Interviewer: The target is a WD_REPEATS_REGION domain-containing protein from Schistosoma, and the binder is a nanobody. Let's have both sequences, each numbered straight through from its first residue.
Target: MAPLTTTVDQYKLSSLPTDGVTAVRFQPGKAAPQFLVASSWDCTVRIYDVASGSQRLFYQHSTPVLDTAFSDTVHVVSGSLDGELKLFDCNTNQSKFCTIE
Starting nanobody, the first baseline: QVQLVESGGGLVQAGGTLKLSCAASGSDISRLIMAWYRQAPGKQRELVASIDDNGVTQYADSVKGRFTISKDNAENTLYLRMNSLKPEDTAVYYCKADEPRGYRMVDYWGQGTQVTVSS

Designer: Everything said here about structure or binding comes from a computed model of the interface, not from a measurement.

Interviewer: The first round combines I33T in CDR1, D52Q in CDR2, and D98V and R104F in CDR3. Is binding to the target worse or better with these four mutations?

Designer: Worse, and by a wide margin, in the prediction. In the baseline, I33 lies against the target's F58 and Q60, D52 forms a salt bridge with R46 and a hydrogen bond to Q55, D98 hydrogen-bonds to Q60, and R104 touches T63. The model finds no reliable placement for the variant. A likely factor is lost charge and polarity, since Q52 can't form a salt bridge and V98 can't offer Q60 a side-chain hydrogen bond. The four can't be separated, and the baseline stays.

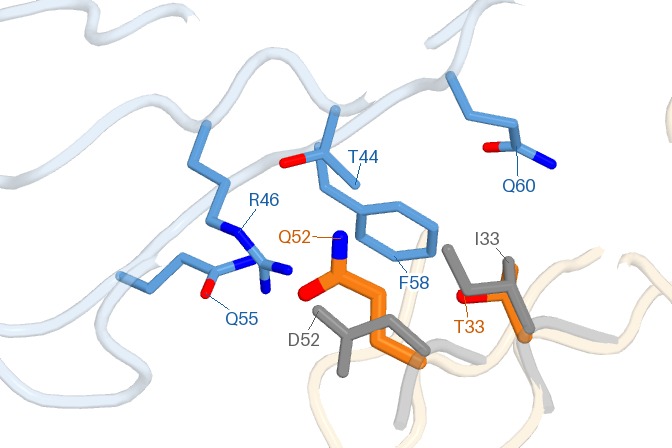
I33T and D52Q modelled onto the earlier pose near target residues T44, R46, Q55, F58 and Q60, with old side chains gray, new ones orange and the target blue. Each close-up shows one of several predicted models, with close polar atoms joined by dashes; only those that persist from model to model count as bonds in the text.

Interviewer: Next come S50R and D53K in CDR2, with D98H and Y103M in CDR3. Pick the right word for this variant's binding: stronger or weaker?

Designer: Weaker, and by a lot, as predicted. S50 sits against F58, D53 forms a salt bridge with R46, and Y103 rests on W41 and P64. None of those contacts can be confirmed in the variant, whose pose is uncertain. D53K probably hurts, because it puts a positive charge where a negative one was paired with the target's arginine. How much the other three contribute is unknown. The baseline is unchanged.

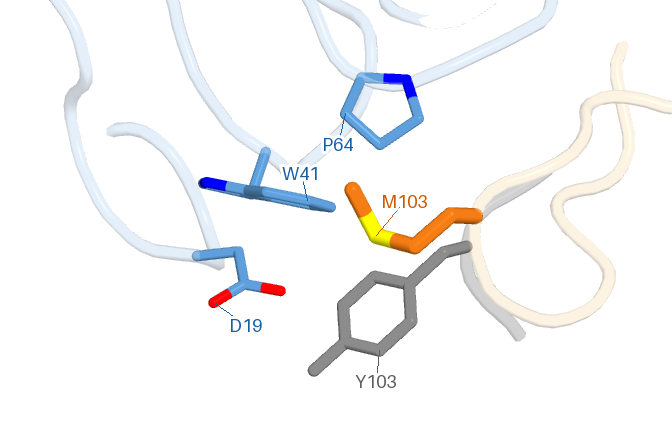
Y103M modelled onto the earlier pose, with target residues D19, W41 and P64.

Interviewer: This round is gentler on paper: D98E and Y103F, both in CDR3. Does the variant bind the target less well than the baseline?

Designer: Yes, far less well, according to the prediction. Glutamate keeps the negative charge of D98 but is longer, which may disturb the hydrogen bond to Q60. Phenylalanine keeps the ring of Y103 and drops only the hydroxyl, and no hydrogen bond from that tyrosine appears in the baseline, so the contacts don't show why it would matter. The model can't place this pair dependably, and neither mutation is kept.

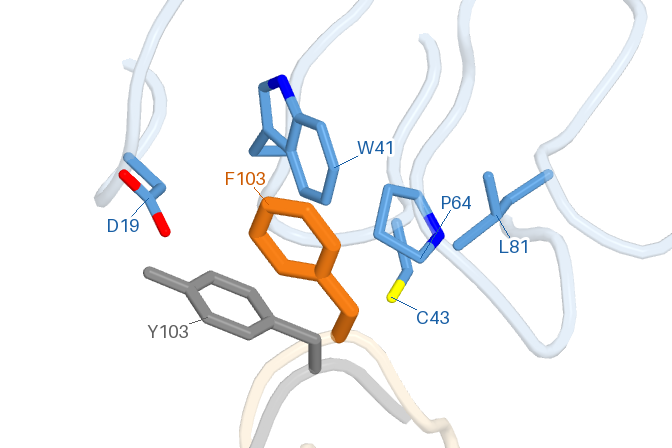
Y103F modelled onto the earlier pose, with target residues D19, W41, C43, P64 and L81.

Interviewer: Y103F returns, this time with D52N in CDR2. What happens to binding if we go with that pair?

Designer: It gets much weaker, the model predicts. Asparagine is close to aspartate in size but carries no charge, so the salt bridge from D52 to R46 has to go. That may contribute, though D53 also pairs with R46 in the baseline, and the contacts alone don't explain so large a drop. With no trustworthy pose, it's unclear what N52 or F103 touches. The baseline carries on as it was.

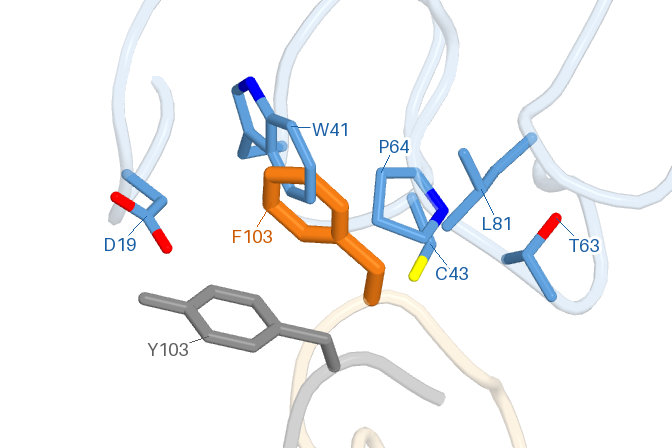
Y103F modelled onto the earlier pose, with target residues D19, W41, C43, T63, P64 and L81.

Interviewer: Now two neighbours in CDR2 change together, D52E and D53Y. If they were the only difference from the baseline, would binding remain the same?

Designer: No, it would decrease sharply, by prediction. Both aspartates form salt bridges with R46 in the baseline. E52 still has a negative charge on a longer side chain, but Y53 has none, so at least one of those pairings is gone. That's a plausible reason for the loss, though the variant's own contacts can't be read with any confidence. Both aspartates stay.

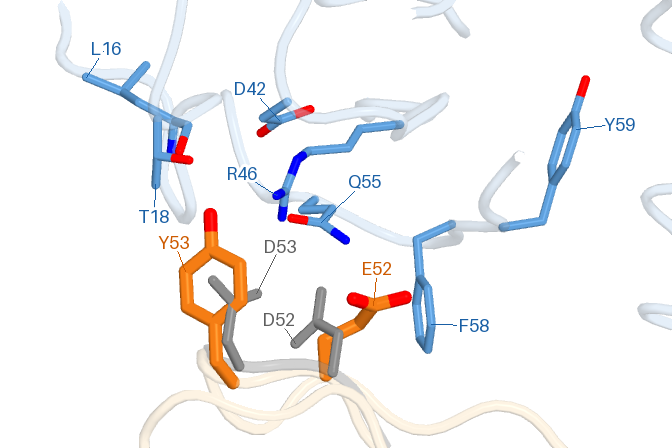
D52E and D53Y modelled onto the earlier pose, among target residues L16, T18, D42, R46, Q55, F58 and Y59.

Interviewer: The following round takes D52Y and Y59W, again in CDR2. Is binding to the target worse or better?

Designer: Much worse, in the prediction. Tyrosine at 52 is bulkier and neutral, so it can't replace the salt bridge to R46, and it may crowd the space beside F58. Y59 is a different case: its listed contact is a hydrogen bond from its backbone to N93, which doesn't depend directly on the side chain. The effect of Y59W is therefore hard to judge, and the model is unsure of the whole pose. The baseline holds.

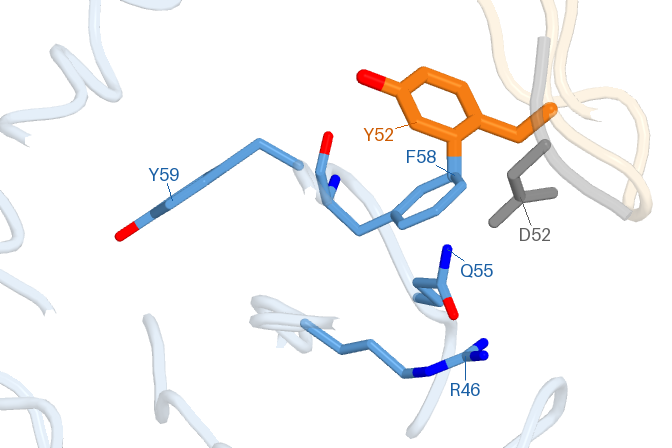
D52Y near target residues R46, Q55, F58 and Y59.

Interviewer: Here I33Y in CDR1 joins Y59F in CDR2. Pick the right word for the variant's binding: stronger or weaker?

Designer: Weaker, by a large predicted margin. I33 is a compact, greasy side chain set against F58 and Q60. Tyrosine is larger and more polar, so it may not fit the same space. Y59F removes a hydroxyl that has no listed role, since the contact with N93 runs through the backbone. The model offers no firm pose, so blaming I33Y is only a guess. Neither mutation is carried forward.

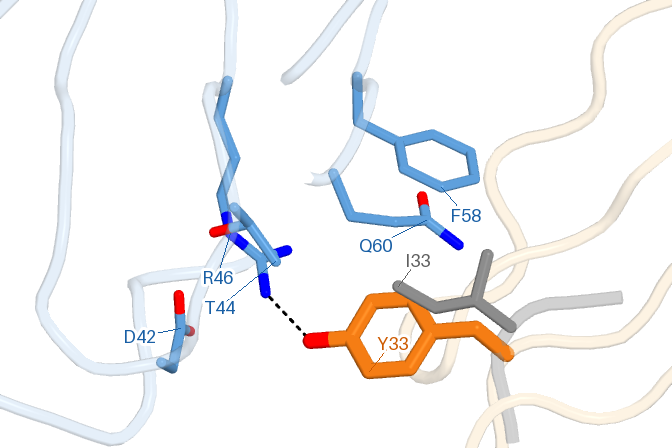
I33Y near target residues D42, T44, R46, F58 and Q60.

Interviewer: Four at once: D52N, N54G and Q58N in CDR2, and M105A in CDR3. Does this variant bind the target less well than the baseline?

Designer: Yes, much less well, as modelled. N54 touches S15. Q58 spans L57, F58 and N93, and its side chain hydrogen-bonds to the backbone of F58. M105 covers C43 and S62, and also shares a backbone-to-backbone hydrogen bond with S62. The replacements at 54, 58 and 105 are all smaller, so lost contact area is a reasonable explanation, but the group can't be untangled. The baseline remains in place.

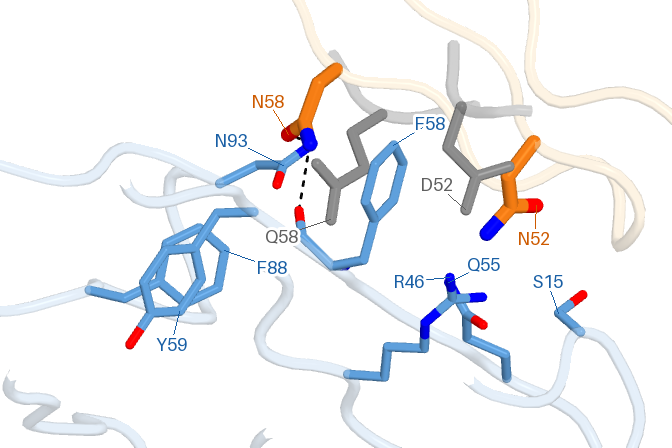
D52N and Q58N near target residues S15, R46, Q55, F58, Y59, F88 and N93.

Interviewer: Q58N comes back with N54D in CDR2, plus Y103H and V106I in CDR3. What happens to binding if we go with these?

Designer: Binding gets far weaker, by prediction. Asparagine has the same amide as glutamine on a shorter chain, so N58 may not reach everything Q58 does. H103 has a smaller, more polar ring than the tyrosine resting on W41 and P64. V106 has no steady contact with the target, so nothing there explains a loss. The pose is again unreliable, and all four mutations are dropped.

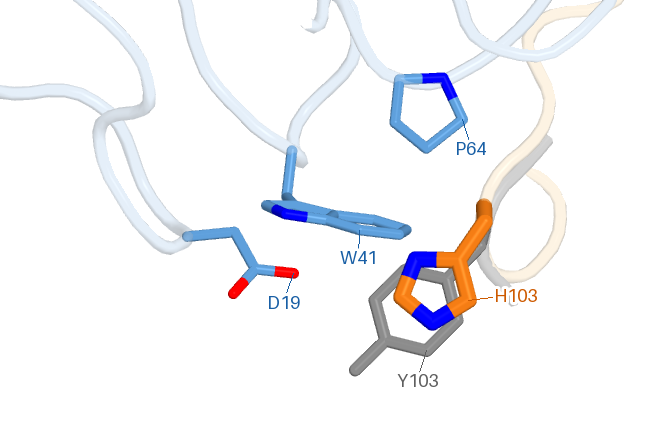
Y103H near target residues D19, W41 and P64.

Interviewer: This round pairs Y59I in CDR2 with R104Y in CDR3. If those were the only difference from the baseline, would binding remain the same?

Designer: No, the prediction has it decreasing greatly. R104 rests on T63, and Y59 meets N93 through its backbone. R104Y swaps a flexible, charged side chain for a neutral ring, which could weaken the contact with T63. Still, these are modest contacts, and they don't account for a drop this size. The model reaches no settled pose, and the baseline keeps both original residues.

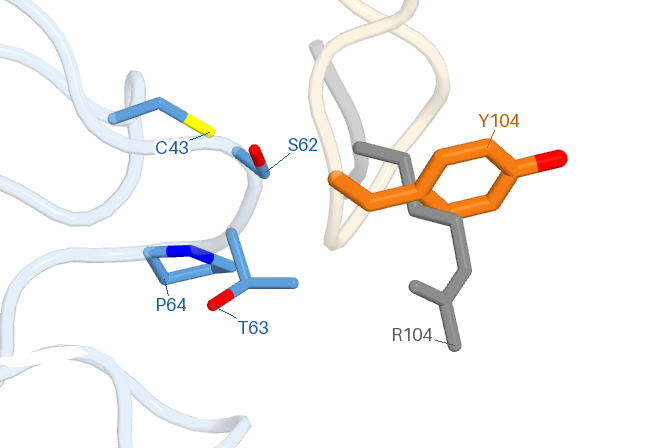
R104Y near target residues C43, S62, T63 and P64.

Interviewer: S50N in CDR2 and Y103V in CDR3 come next. Is binding worse or better with the pair?

Designer: Worse by a wide margin, the model predicts. Valine is much smaller than tyrosine and has no ring, so it probably covers less of W41 and P64. S50N adds a larger polar side chain next to F58, and its own effect can't be isolated here. No dependable contacts emerge for the variant. The baseline is still the starting design.

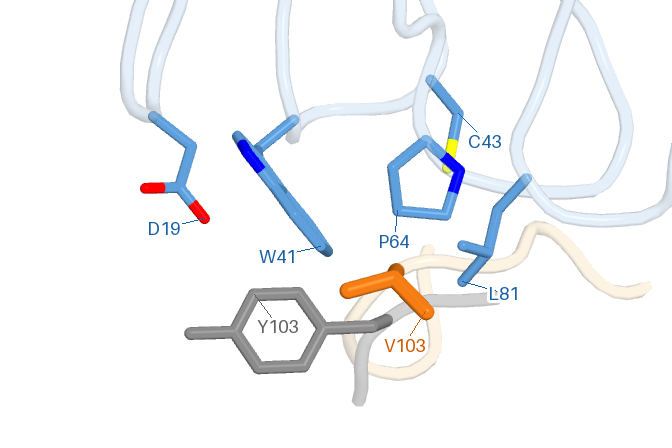
Y103V modelled onto the earlier pose, with target residues D19, W41, C43, P64 and L81.

Interviewer: Now I51L in CDR2 with D98E in CDR3. Pick the right word for the variant's binding: stronger or weaker?

Designer: Weaker, and strongly so, in the prediction. I51 makes only slight contact with F58, and leucine is similar in size and greasiness. D98E may matter more, because the longer acid could lose the hydrogen bond to Q60. It has now been in two poorly ranked pairs, but never alone, so that remains an inference. The variant's pose is unclear, and the baseline stands.

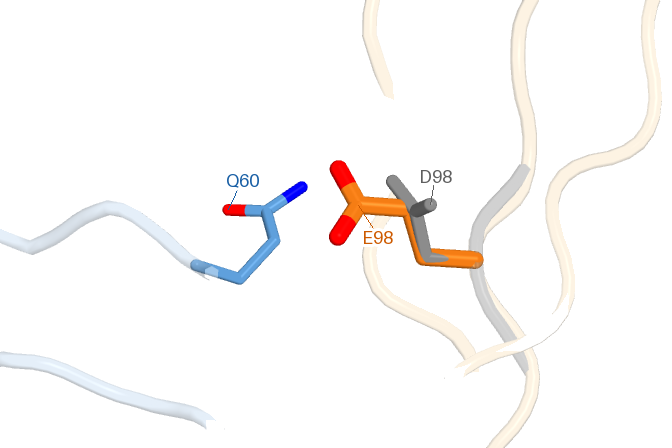
D98E modelled onto the earlier pose, with target residue Q60.

Interviewer: D52N is here once more, now with Y103K in CDR3. Does this variant bind the target less well than the baseline?

Designer: No, it's predicted to bind better. N52 gives up the salt bridge to R46 but keeps the hydrogen bond to Q55 and the contact with F58. K103 still lies against W41 and P64, and it gains a salt bridge with D19. N54 also picks up a hydrogen bond to R46. The new pairing of opposite charges at D19 probably helps, though the two mutations aren't tested apart. Both join the baseline.

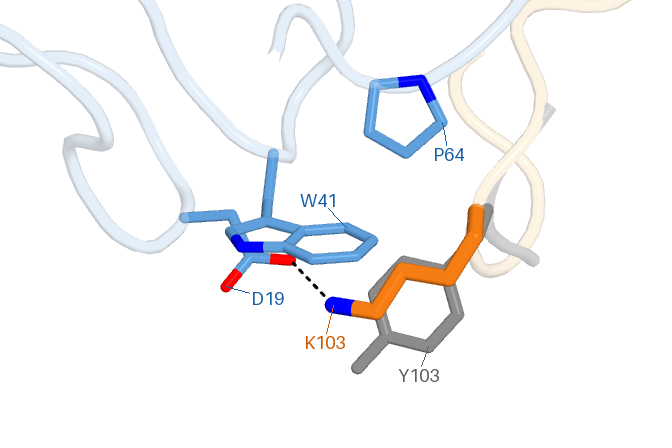
Y103K near target residues D19, W41 and P64.

Interviewer: On that new baseline, the round adds R31K in CDR1 and P100L in CDR3. What happens to binding?

Designer: It improves, by prediction. Position 31 has no steady contact with the target before or after. P100 has none either, but L100 settles against D42, and the unchanged V56 now also touches R56. The extra contact from L100 is a likely contributor, though the gain belongs to the pair as tested. Both mutations are kept.

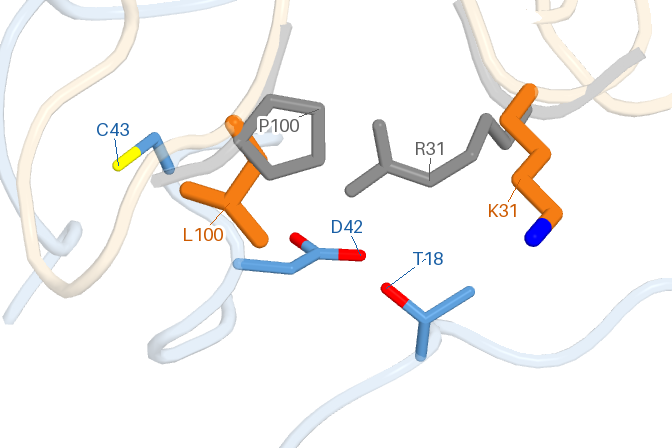
R31K and P100L near target residues T18, D42 and C43.

Interviewer: From there, N54W and V56N, both in CDR2. If they were the only difference from the baseline, would binding remain the same?

Designer: No, it would decrease heavily, according to the model. N54 now touches S15 and hydrogen-bonds to R46 and Q55, while V56 lies against Q55, R56 and F58. Tryptophan is far bulkier and lacks the amide, and asparagine is more polar than valine beside F58. Either change could upset this patch, but the pose is too uncertain to say which. The baseline keeps N54 and V56.

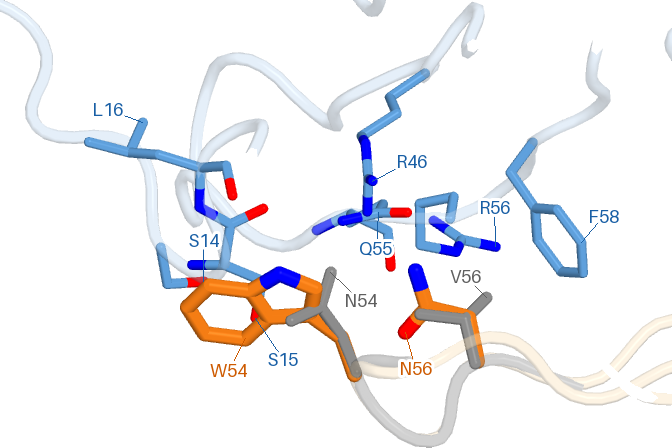
N54W and V56N modelled onto the earlier pose, among target residues S14, S15, L16, R46, Q55, R56 and F58.

Interviewer: This one takes S50N in CDR2 with G102Y, K103R and D107P in CDR3. Is binding worse or better?

Designer: Better, in the prediction. S50 barely reaches F58 in the current baseline, while N50 rests against it. K103 touches W41 and P64 there without a steady salt bridge, and R103 keeps those contacts and pairs with D19. Positions 102 and 107 show no steady contact before or after. The charge pairing at D19 is the likeliest help, but the four arrive together. All are kept.

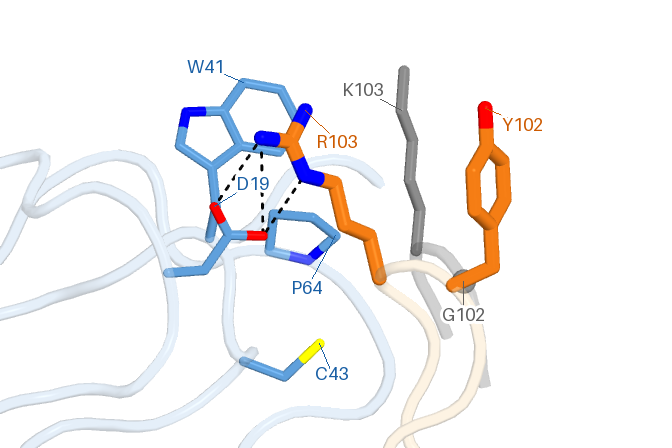
G102Y and K103R near target residues D19, W41, C43 and P64.

Interviewer: So which design comes out on top?

Designer: That last variant is the overall best, and it's predicted to bind far better than the starting design. It carries R31K, S50N, D52N, P100L, G102Y, Y103R and D107P.
Final nanobody: QVQLVESGGGLVQAGGTLKLSCAASGSDISKLIMAWYRQAPGKQRELVANINDNGVTQYADSVKGRFTISKDNAENTLYLRMNSLKPEDTAVYYCKADELRYRRMVPYWGQGTQVTVSS

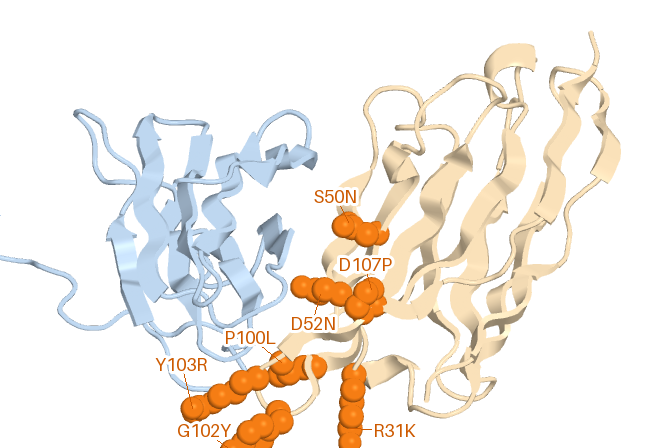
The whole final complex, with the target in pale blue, the binder in pale orange and the side chains that differ from the start as orange spheres.

Interviewer: What does this target want from a binder, then?

Designer: The predictions favor a positive side chain at 103, where lysine and then arginine can pair with D19 while lying along W41 and P64. Phenylalanine, methionine, histidine and valine there appear only in variants that rank far worse, always with other mutations.

In CDR2, they favor keeping D53 as the negative partner for R46. Asparagine suits 52 in the best design, with its hydrogen bond to Q55, yet D52N also sits in two poor combinations, so its neighbours matter. The same caution applies to S50N, which has one poor showing and one good one. N54, V56 and Q58 look worth keeping: a small amide near S15, R46 and Q55, a compact greasy residue by F58, and a longer amide reaching F58 and N93.

Elsewhere, I33 offers a compact greasy surface to F58 and Q60, D98 a short acid for Q60, M105 a greasy contact with C43 and S62, and L100 a contact with D42. Every replacement tried at 33, 98 and 105 falls in a poorly ranked group.

What to avoid, on this evidence, is reversing or removing the charge at 53, lengthening the acid at 98, or putting bulk at 33 or 54. Those are cautions rather than proofs, because no mutation here is tested alone.